# Reshaping a nanobody against an Actinomycetes ABM domain protein

The starting design is a 120-residue nanobody that sits against a helical patch of an ABM domain-containing protein from Actinomycetes and reaches into the loops beside it. Every structure here is computed, and every change in binding reflects how a structure prediction model rates the interface, with nothing measured.

The target sequence: MTDNNLDDELCVWTYWVRLDREDEFRRLLAQHWPTLRRLGFVLDEEPMVLRSVEDPPVYVEIFTWASEGMRPAHNHPDVIPIWEGLKALVEVRDEGRSVPGMSFPFYRRIQLQEN

The starting nanobody: QVQLQESGGGLVQAGGSLRLSCAASGSTITIIFAGWYRQAPGKQRELVAHSITLSRIKYADSVKGRFTISRDNAKNTVYLQMNSLKPEDTAVYYCNADVSRDFFPLDEYWGQGTQVTVSS

The two are predicted to dock like this:
Amino acid sequence: MTDNNLDDELCVWTYWVRLDREDEFRRLLAQHWPTLRRLGFVLDEEPMVLRSVEDPPVYVEIFTWASEGMRPAHNHPDVIPIWEGLKALVEVRDEGRSVPGMSFPFYRRIQLQEN
Amino acid sequence: QVQLQESGGGLVQAGGSLRLSCAASGSTITIIFAGWYRQAPGKQRELVAHSITLSRIKYADSVKGRFTISRDNAKNTVYLQMNSLKPEDTAVYYCNADVSRDFFPLDEYWGQGTQVTVSS
């Protein structure tokens, strides 16, 4: 695709999940993207979801917001309980980014030249 | 208690420029989304510019290329640079912000408004 696509910014949500709460976390995270998709807040491209190989567990969820989906998601009654639930299942480690135990950075896809 | 304090409004001749500021004050808060709306007498409040994501902004068609929103996170302040002003830009301009301690949930606040008057 051309680099005129303003929807190529990726969210890389990272979760430092509490010891022994992974089953509950996985069940709740499984609802997260499908809820956002049903509401039209994210692009129709399933997220990449990763778990660290080593303990203590770190999960990564990579997805793309639809152009005008991010702001209404922050106020949506179907989304807020999911986010509050995920927040309750994480813990502080040596990261200190967006909220205790979670991080929400954005990245832009770039193309590297092959010469 | 969160307060939005607007400044920078006033009277300006057509073709001129103004820079509006909106400072958020309060203990341990962060602006997540912010923007500007305006209301002319007898009209409904309308969007001027508002953040869509943390990096993208939606502008009303009537102001594209003339107005630019920006942010200074160190000062918890949002700006609206208004260039090439026209008499039809005359309105009360309102700052709108979604703020949070923890990134979510968001609390929405509005400024009291600042008058911009563009004389022909």

Residues are numbered sequentially along each chain, without an antibody numbering scheme. All three of the nanobody's binding loops take part. In CDR1, F33 rests on the target's M70, R71 and H74. CDR2 meets the target's E9, E68, M70 and F106, while CDR3 stretches toward its W83 and K87. The target's R71 is ringed by the binder's H50, N96, D98 and E108.

Each variant is built on, and compared with, the best design so far, called the reference. Swaps always refer to the binder.

1. What does F33N/T53N/S55T/E108G do across the three loops? F33 lies on the target's M70, R71 and H74, T53 touches M70, S55 hydrogen bonds to E9, and E108 forms a salt bridge with R71. The variant is less likely to bind, by the model, and is set aside. It settles into no reliable position, so there are no new contacts to read. Giving up an aromatic ring and a charge pair together is a plausible cost, but no one swap can be blamed.

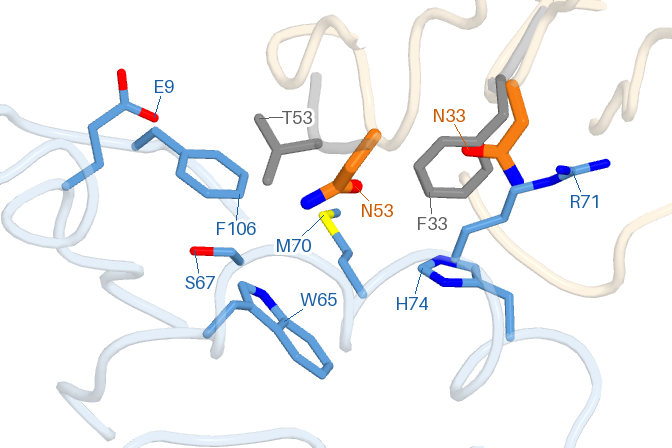
T53N and F33N on the earlier design's pose near the target's E9, M70, R71 and H74, with old side chains in gray, new ones in orange and target residues in blue. The close-ups each come from a single predicted structure, whose polar contacts are dashed; a bond that most other predictions lack is treated as absent in the text.

2. How about F33L/S51R/T53V/L54Y? F33 and T53 again start on the target's M70, S51 only grazes R71, and L54 lies against M70 and F106. This one comes out behind in the prediction. L33 and R51 find no consistent partner, V53 merely brushes E9 and M70, and Y54 keeps only F106. The binder's R56 also loses its salt bridge to E9. Thinner coverage of the nonpolar M70 may be the trouble, and the starting design remains the reference.

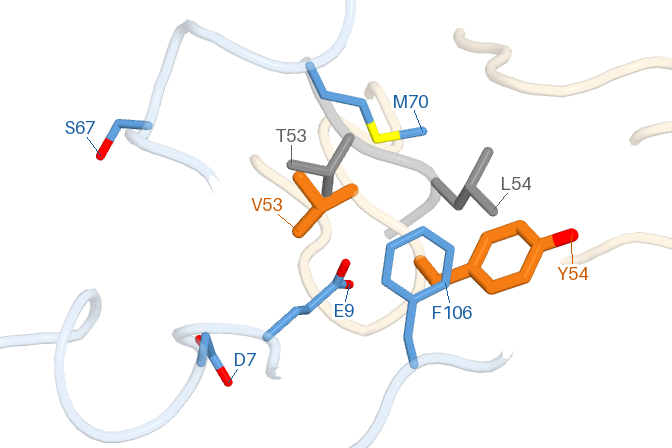
L54Y and T53V beside the target's E9, M70 and F106.

3. What happens with S55V alone? The serine in CDR2 makes a hydrogen bond to the target's E9. Predicted affinity rises, and the variant becomes the reference. Valine cannot make that side-chain bond, but it packs against the target's F106. An exposed hydrogen bond competes with water and is often worth little, so covering part of an aromatic ring is probably the better trade.

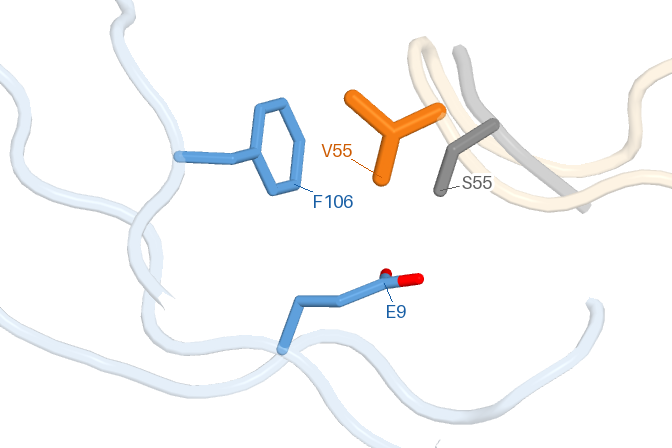
S55V with the target's E9 and F106.

4. Where does I32W/F33L/F103W/F104Y take the design? In CDR1, I32 just reaches the target's H74, and F33 covers M70, R71 and H74. In CDR3, F103 touches the target's H74, W83, V99 and F104, with a backbone hydrogen bond to H74, while the binder's F104 lies on W83 and E84. The set is predicted to boost binding, and all four swaps carry forward. The nanobody shifts, and W32 spreads over the target's M70, H74, F104 and F106, leaving L33 on M70 alone. W103 meets the target's W13, W83, K87, M102 and F104, and Y104 adds I80. The binder's T30 gains the target's F104 and the L54 backbone bonds to E9, although V55 leaves F106 and R56 leaves L6. Broad rings seem to suit this aromatic surface, but the credit belongs to the group.

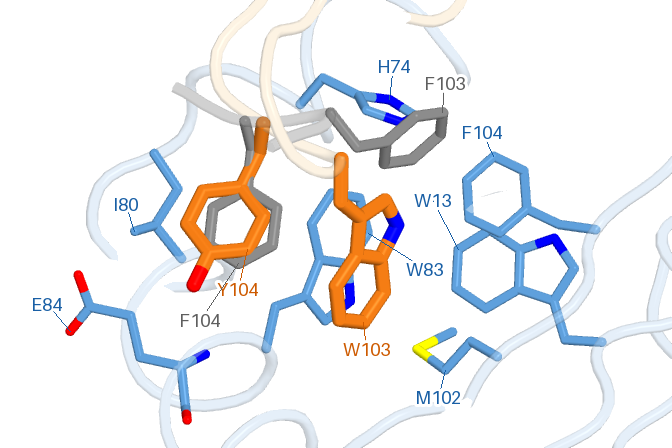
F103W and F104Y among the target's W13, I80, W83, E84, M102 and F104.

5. What is the effect of T28D in CDR1? The threonine rests against V99 in a target loop. By the model, the variant is less likely to bind, so it is dropped. D28 makes no steady contact, T30 comes off the target's F104, and W103 comes off K87. In this setting, the likely cost is trading a small packing contact for a charge that finds no partner.

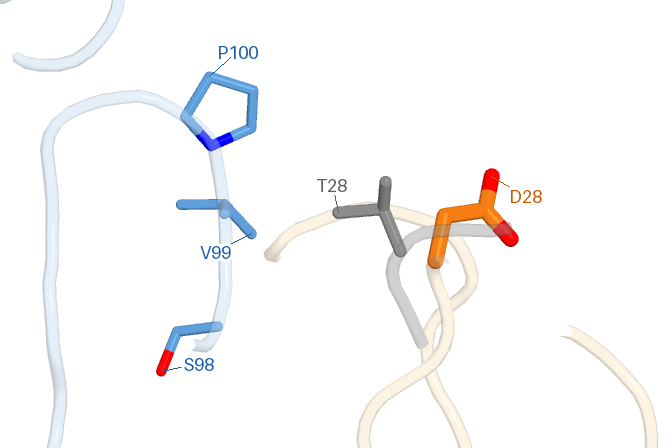
T28D next to the target's S98, V99 and P100.

6. And D102N, which neutralizes a charge in CDR3? D102 lies against the target's K87 and forms a salt bridge with it. Predicted affinity falls, and the reference stands. N102 only skims K87, V99 and P100, and the nanobody moves. T30 bonds to the target's S98 in place of touching its F104, W32 loses F106, and the L54 backbone lets go of E9. Despite fresh contacts from L33 to R71 and W103 to V99, the salt bridge appears to help hold this version of the design in place.

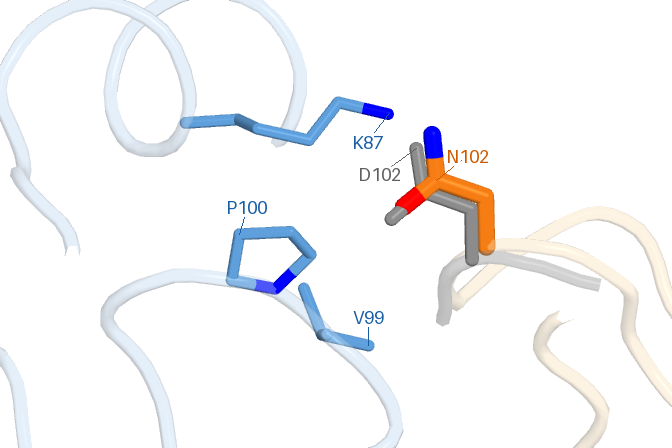
D102N with the target's K87, V99 and P100.

7. Does the model distinguish two isomers in L54I? The leucine packs against the target's E9, M70 and F106, and its backbone hydrogen bonds to E9. The swap is predicted to diminish binding and is not kept. Isoleucine retains all of those contacts, so the position itself offers no explanation. Farther away, L33 gains the target's R71, while T30 loses the target's F104 and W103 loses K87.

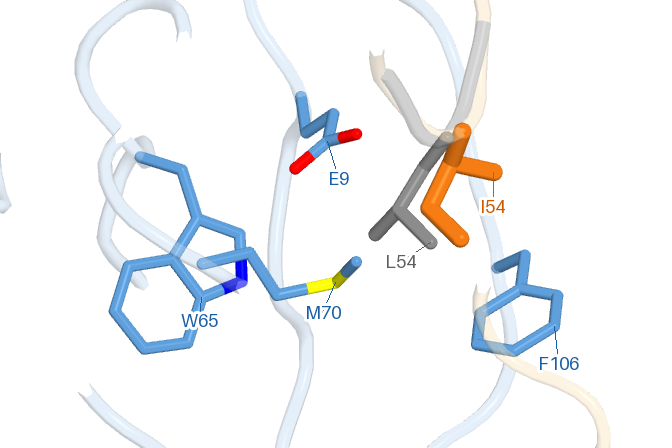
L54I beside the target's E9, W65, M70 and F106.

8. How does T28L/T53Y/P105L/L106T fare? T28 touches the target's V99, and T53 now packs on and hydrogen bonds to E9. P105 grazes H74 and N75, while L106 lies on R71 and H74 with a backbone bond to N75. The variant comes out behind the reference in the prediction. In a shifted pose, Y53 bonds to H74 and reaches the target's F104 and F106, L105 meets I80 and the H74 backbone, and T106 bonds to N75. But L28 has no partner, and the binder's T30, W32 and L33 lose the target's F104, F106 and M70, respectively. The tyrosine may be competing for surface that CDR1 already covers, a reminder that new contacts can displace existing ones.

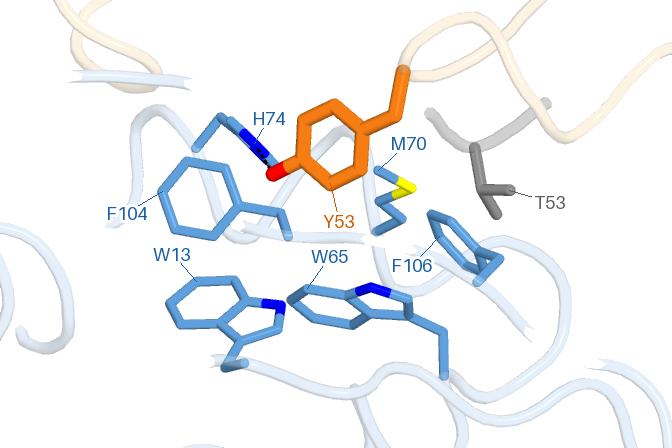
T53Y, with the old binder laid onto the new pose, near the target's M70, H74, F104 and F106.

9. What follows from L54V/R56L/W103E/Y104D? L54 sits on the target's E9, M70 and F106, and R56 touches D7. W103 and Y104 together cover the patch around W13, I80, W83 and E84. Predicted affinity falls sharply, and the variant is discarded. The model cannot place it with confidence. The likeliest reason is that two acids replace large rings on a mostly nonpolar surface, one of them beside the acidic E84, though the CDR2 swaps may contribute.

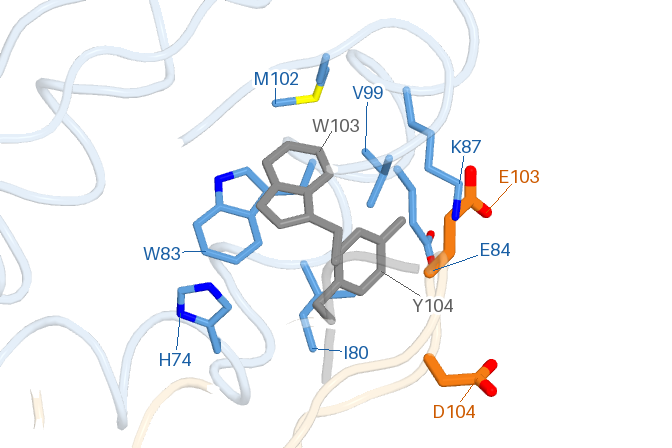
W103E and Y104D on the earlier design's pose, with the target's I80, W83, E84, K87 and M102.

10. What about R56L/D98Y/P105G/L106Y? R56 touches the target's D7, D98 forms a salt bridge with R71, P105 brushes H74 and N75, and L106 rests on R71 and H74. By the model, this variant is far less likely to bind, and the reference is unchanged. No dependable pose emerges. Removing an acidic partner of R71 could matter, as could loosening CDR3 by turning proline into glycine, but these effects cannot be separated.

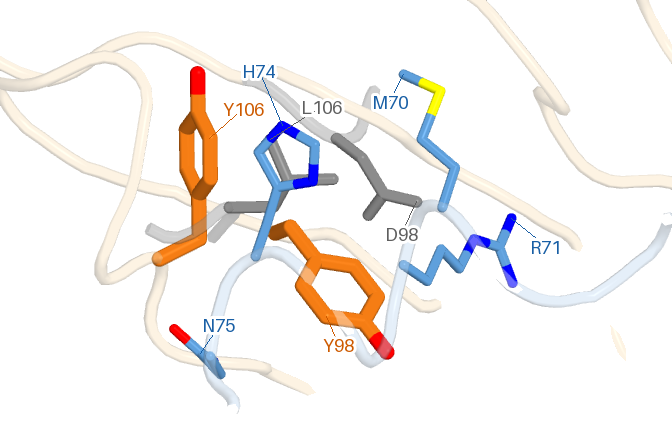
L106Y and D98Y near the target's M70, R71, H74 and N75.

11. What does trimming one side chain with T53A do? The threonine packs against the target's E9 and hydrogen bonds to it. The swap is predicted to diminish binding greatly and is left behind. Alanine makes no lasting contact, and the nanobody repositions. I52, V55 and R56 pick up the target's M70, F106 and L6, while T30, W32 and L33 lose its F104, F106 and M70. This suggests that the threonine helps set the angle at which the nanobody sits, with effects well beyond its own loop.

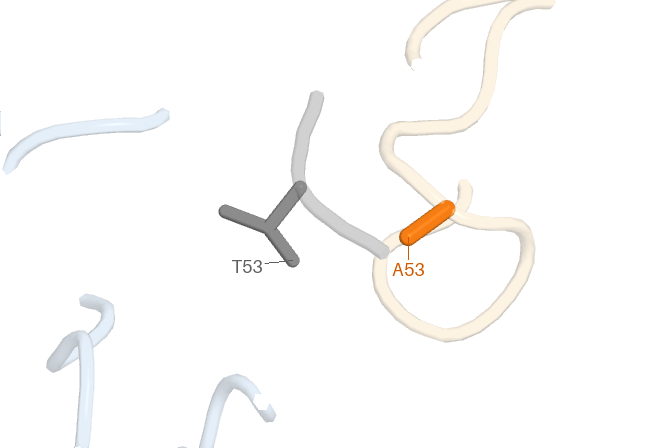
T53A, with the old binder laid onto the new pose and no target residue close enough to be drawn.

12. Does I31T register in CDR1? The isoleucine has only a glancing contact with the target's F106. The variant comes out behind in the prediction and is not adopted. T31 grazes M70 instead, and the pose changes. T53 and V55 gain F106, but W32 loses M70 and H74, and T30 loses the target's F104. I31 may shape the loop that presents its tryptophan neighbor, even while touching little itself.

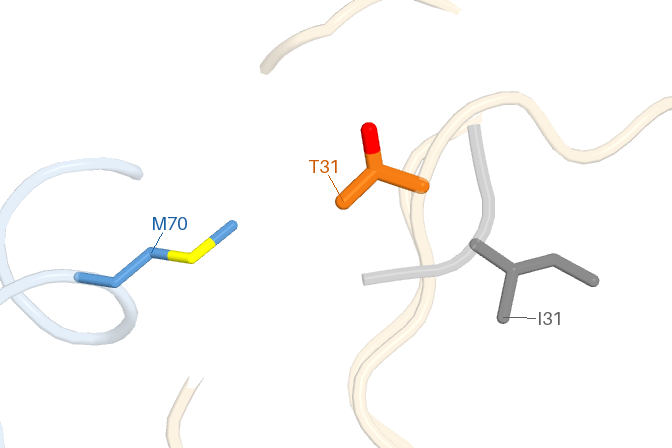
I31T beside the target's M70.

13. How does the model treat I31V/L54P/Y104W/L106D? I31 brushes the target's F106, and L54 packs there while its backbone bonds to E9. Y104 covers I80, W83 and E84, and L106 lies on R71 and H74. Predicted affinity drops steeply, leaving the reference in place. There is no trustworthy pose to inspect. Proline lacks the backbone NH that could donate a bond to E9, and aspartate removes a nonpolar contact, so either could contribute.

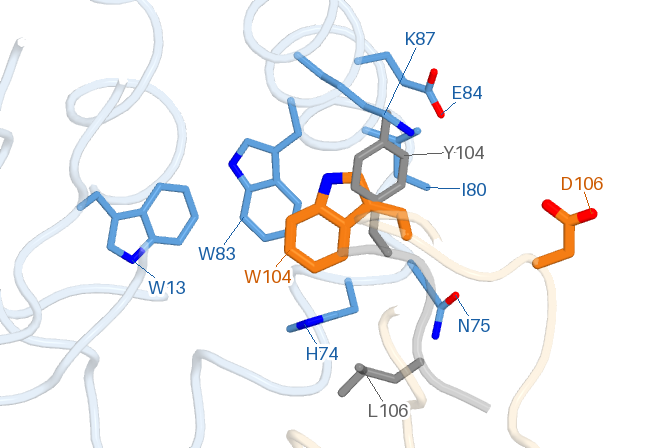
Y104W and L106D with the target's H74, N75, I80, W83 and E84.

14. What does the combination T28D/L54I/D98E/D102N do? T28 touches the target's V99, and L54 sits on E9, M70 and F106. D98 and D102 form salt bridges with R71 and K87, respectively. The variant is more likely to bind, by the model, and becomes the reference, even though three of its swaps each lower predicted binding alone. This time D28 forms a salt bridge with the target's R97 and touches P100. The longer E98 keeps the bridge to R71 and also packs against it. I54 preserves the leucine's contacts, and although N102 only grazes K87, Y104 now packs there. The aspartate finding a partner and the tyrosine covering K87 may explain the reversal. D98E is never tried alone, so it cannot take the credit.

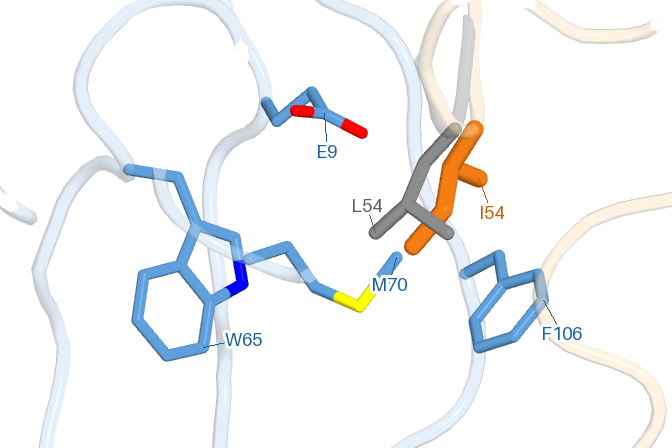
L54I, one swap in this variant, with the target's E9, W65, M70 and F106.

15. What comes of T30I? The threonine in CDR1 rests on the target's F104. Predicted affinity stays about level, and the reference keeps T30. Isoleucine retains that contact and adds S98, V99 and F106. The contacts do not explain why this wider reach brings no clear gain.

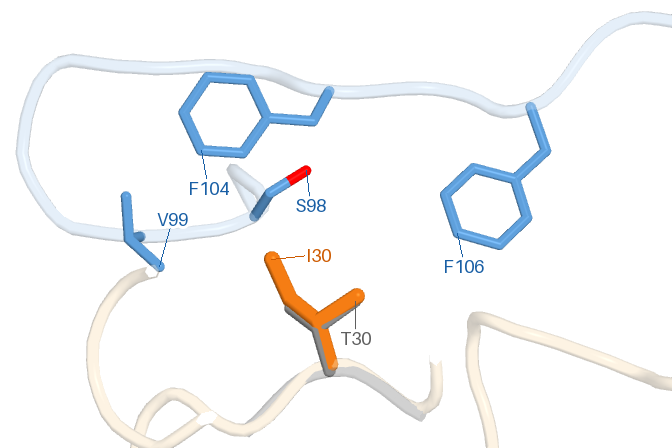
T30I among the target's S98, V99, F104 and F106.

16. How does W103L compare? The tryptophan in CDR3 touches the target's W13, W83, K87, M102 and F104. The swap is predicted to diminish binding, so tryptophan stays. Leucine reaches the same residues except M102. It is still nonpolar, but probably fills the space less fully and offers no flat face to the surrounding aromatic rings.

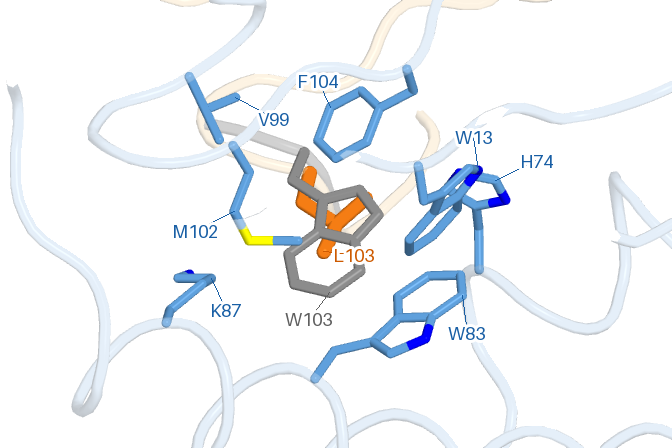
W103L with the target's W13, W83, K87, M102 and F104.

The best design overall is variant 14, which carries T28D/I32W/F33L/L54I/S55V/D98E/D102N/F103W/F104Y relative to the start. It comes out far ahead of the starting nanobody in the prediction, although the model is only moderately confident in its interface.

The final nanobody: QVQLQESGGGLVQAGGSLRLSCAASGSDITIWLAGWYRQAPGKQRELVAHSITIVRIKYADSVKGRFTISRDNAKNTVYLQMNSLKPEDTAVYYCNAEVSRNWYPLDEYWGQGTQVTVSS

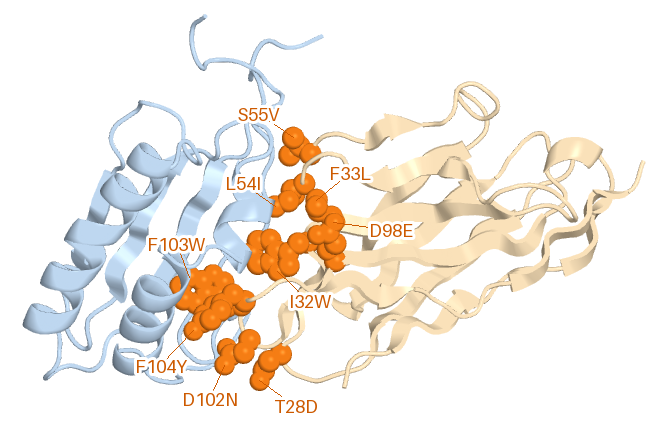
The whole final complex, with the target in pale blue, the binder in pale orange and side chains that differ from the start as orange spheres.

So what does this target want from a binder? The predictions favor large aromatic side chains over its nonpolar surface. The binder's W32 covers the target's M70, H74, F104 and F106, W103 sits among W13, W83 and M102, and Y104 lies along I80, W83, E84 and K87. Of these, only W103 is tested by a single swap, where it is preferred to leucine.

Around that core, the predictions favor threonine at binder position 53 beside the target's E9, and aliphatic residues at 54 and 55, with the backbone of 54 free to bond to E9. They also favor keeping I31, and the best design retains L106 against the target's R71 and H74. Acids fit where they meet an arginine, as the binder's E98 does with R71 and D28 with R97, though that arrangement is supported only as part of a combination.

The predictions argue against acids in place of the CDR3 rings, charges left without partners, alanine at position 53, and swaps that pull CDR1 off the target's M70, F104 and F106. Extra contacts alone do not ensure a predicted gain, and a swap that is unfavorable alone can still belong in a favorable set.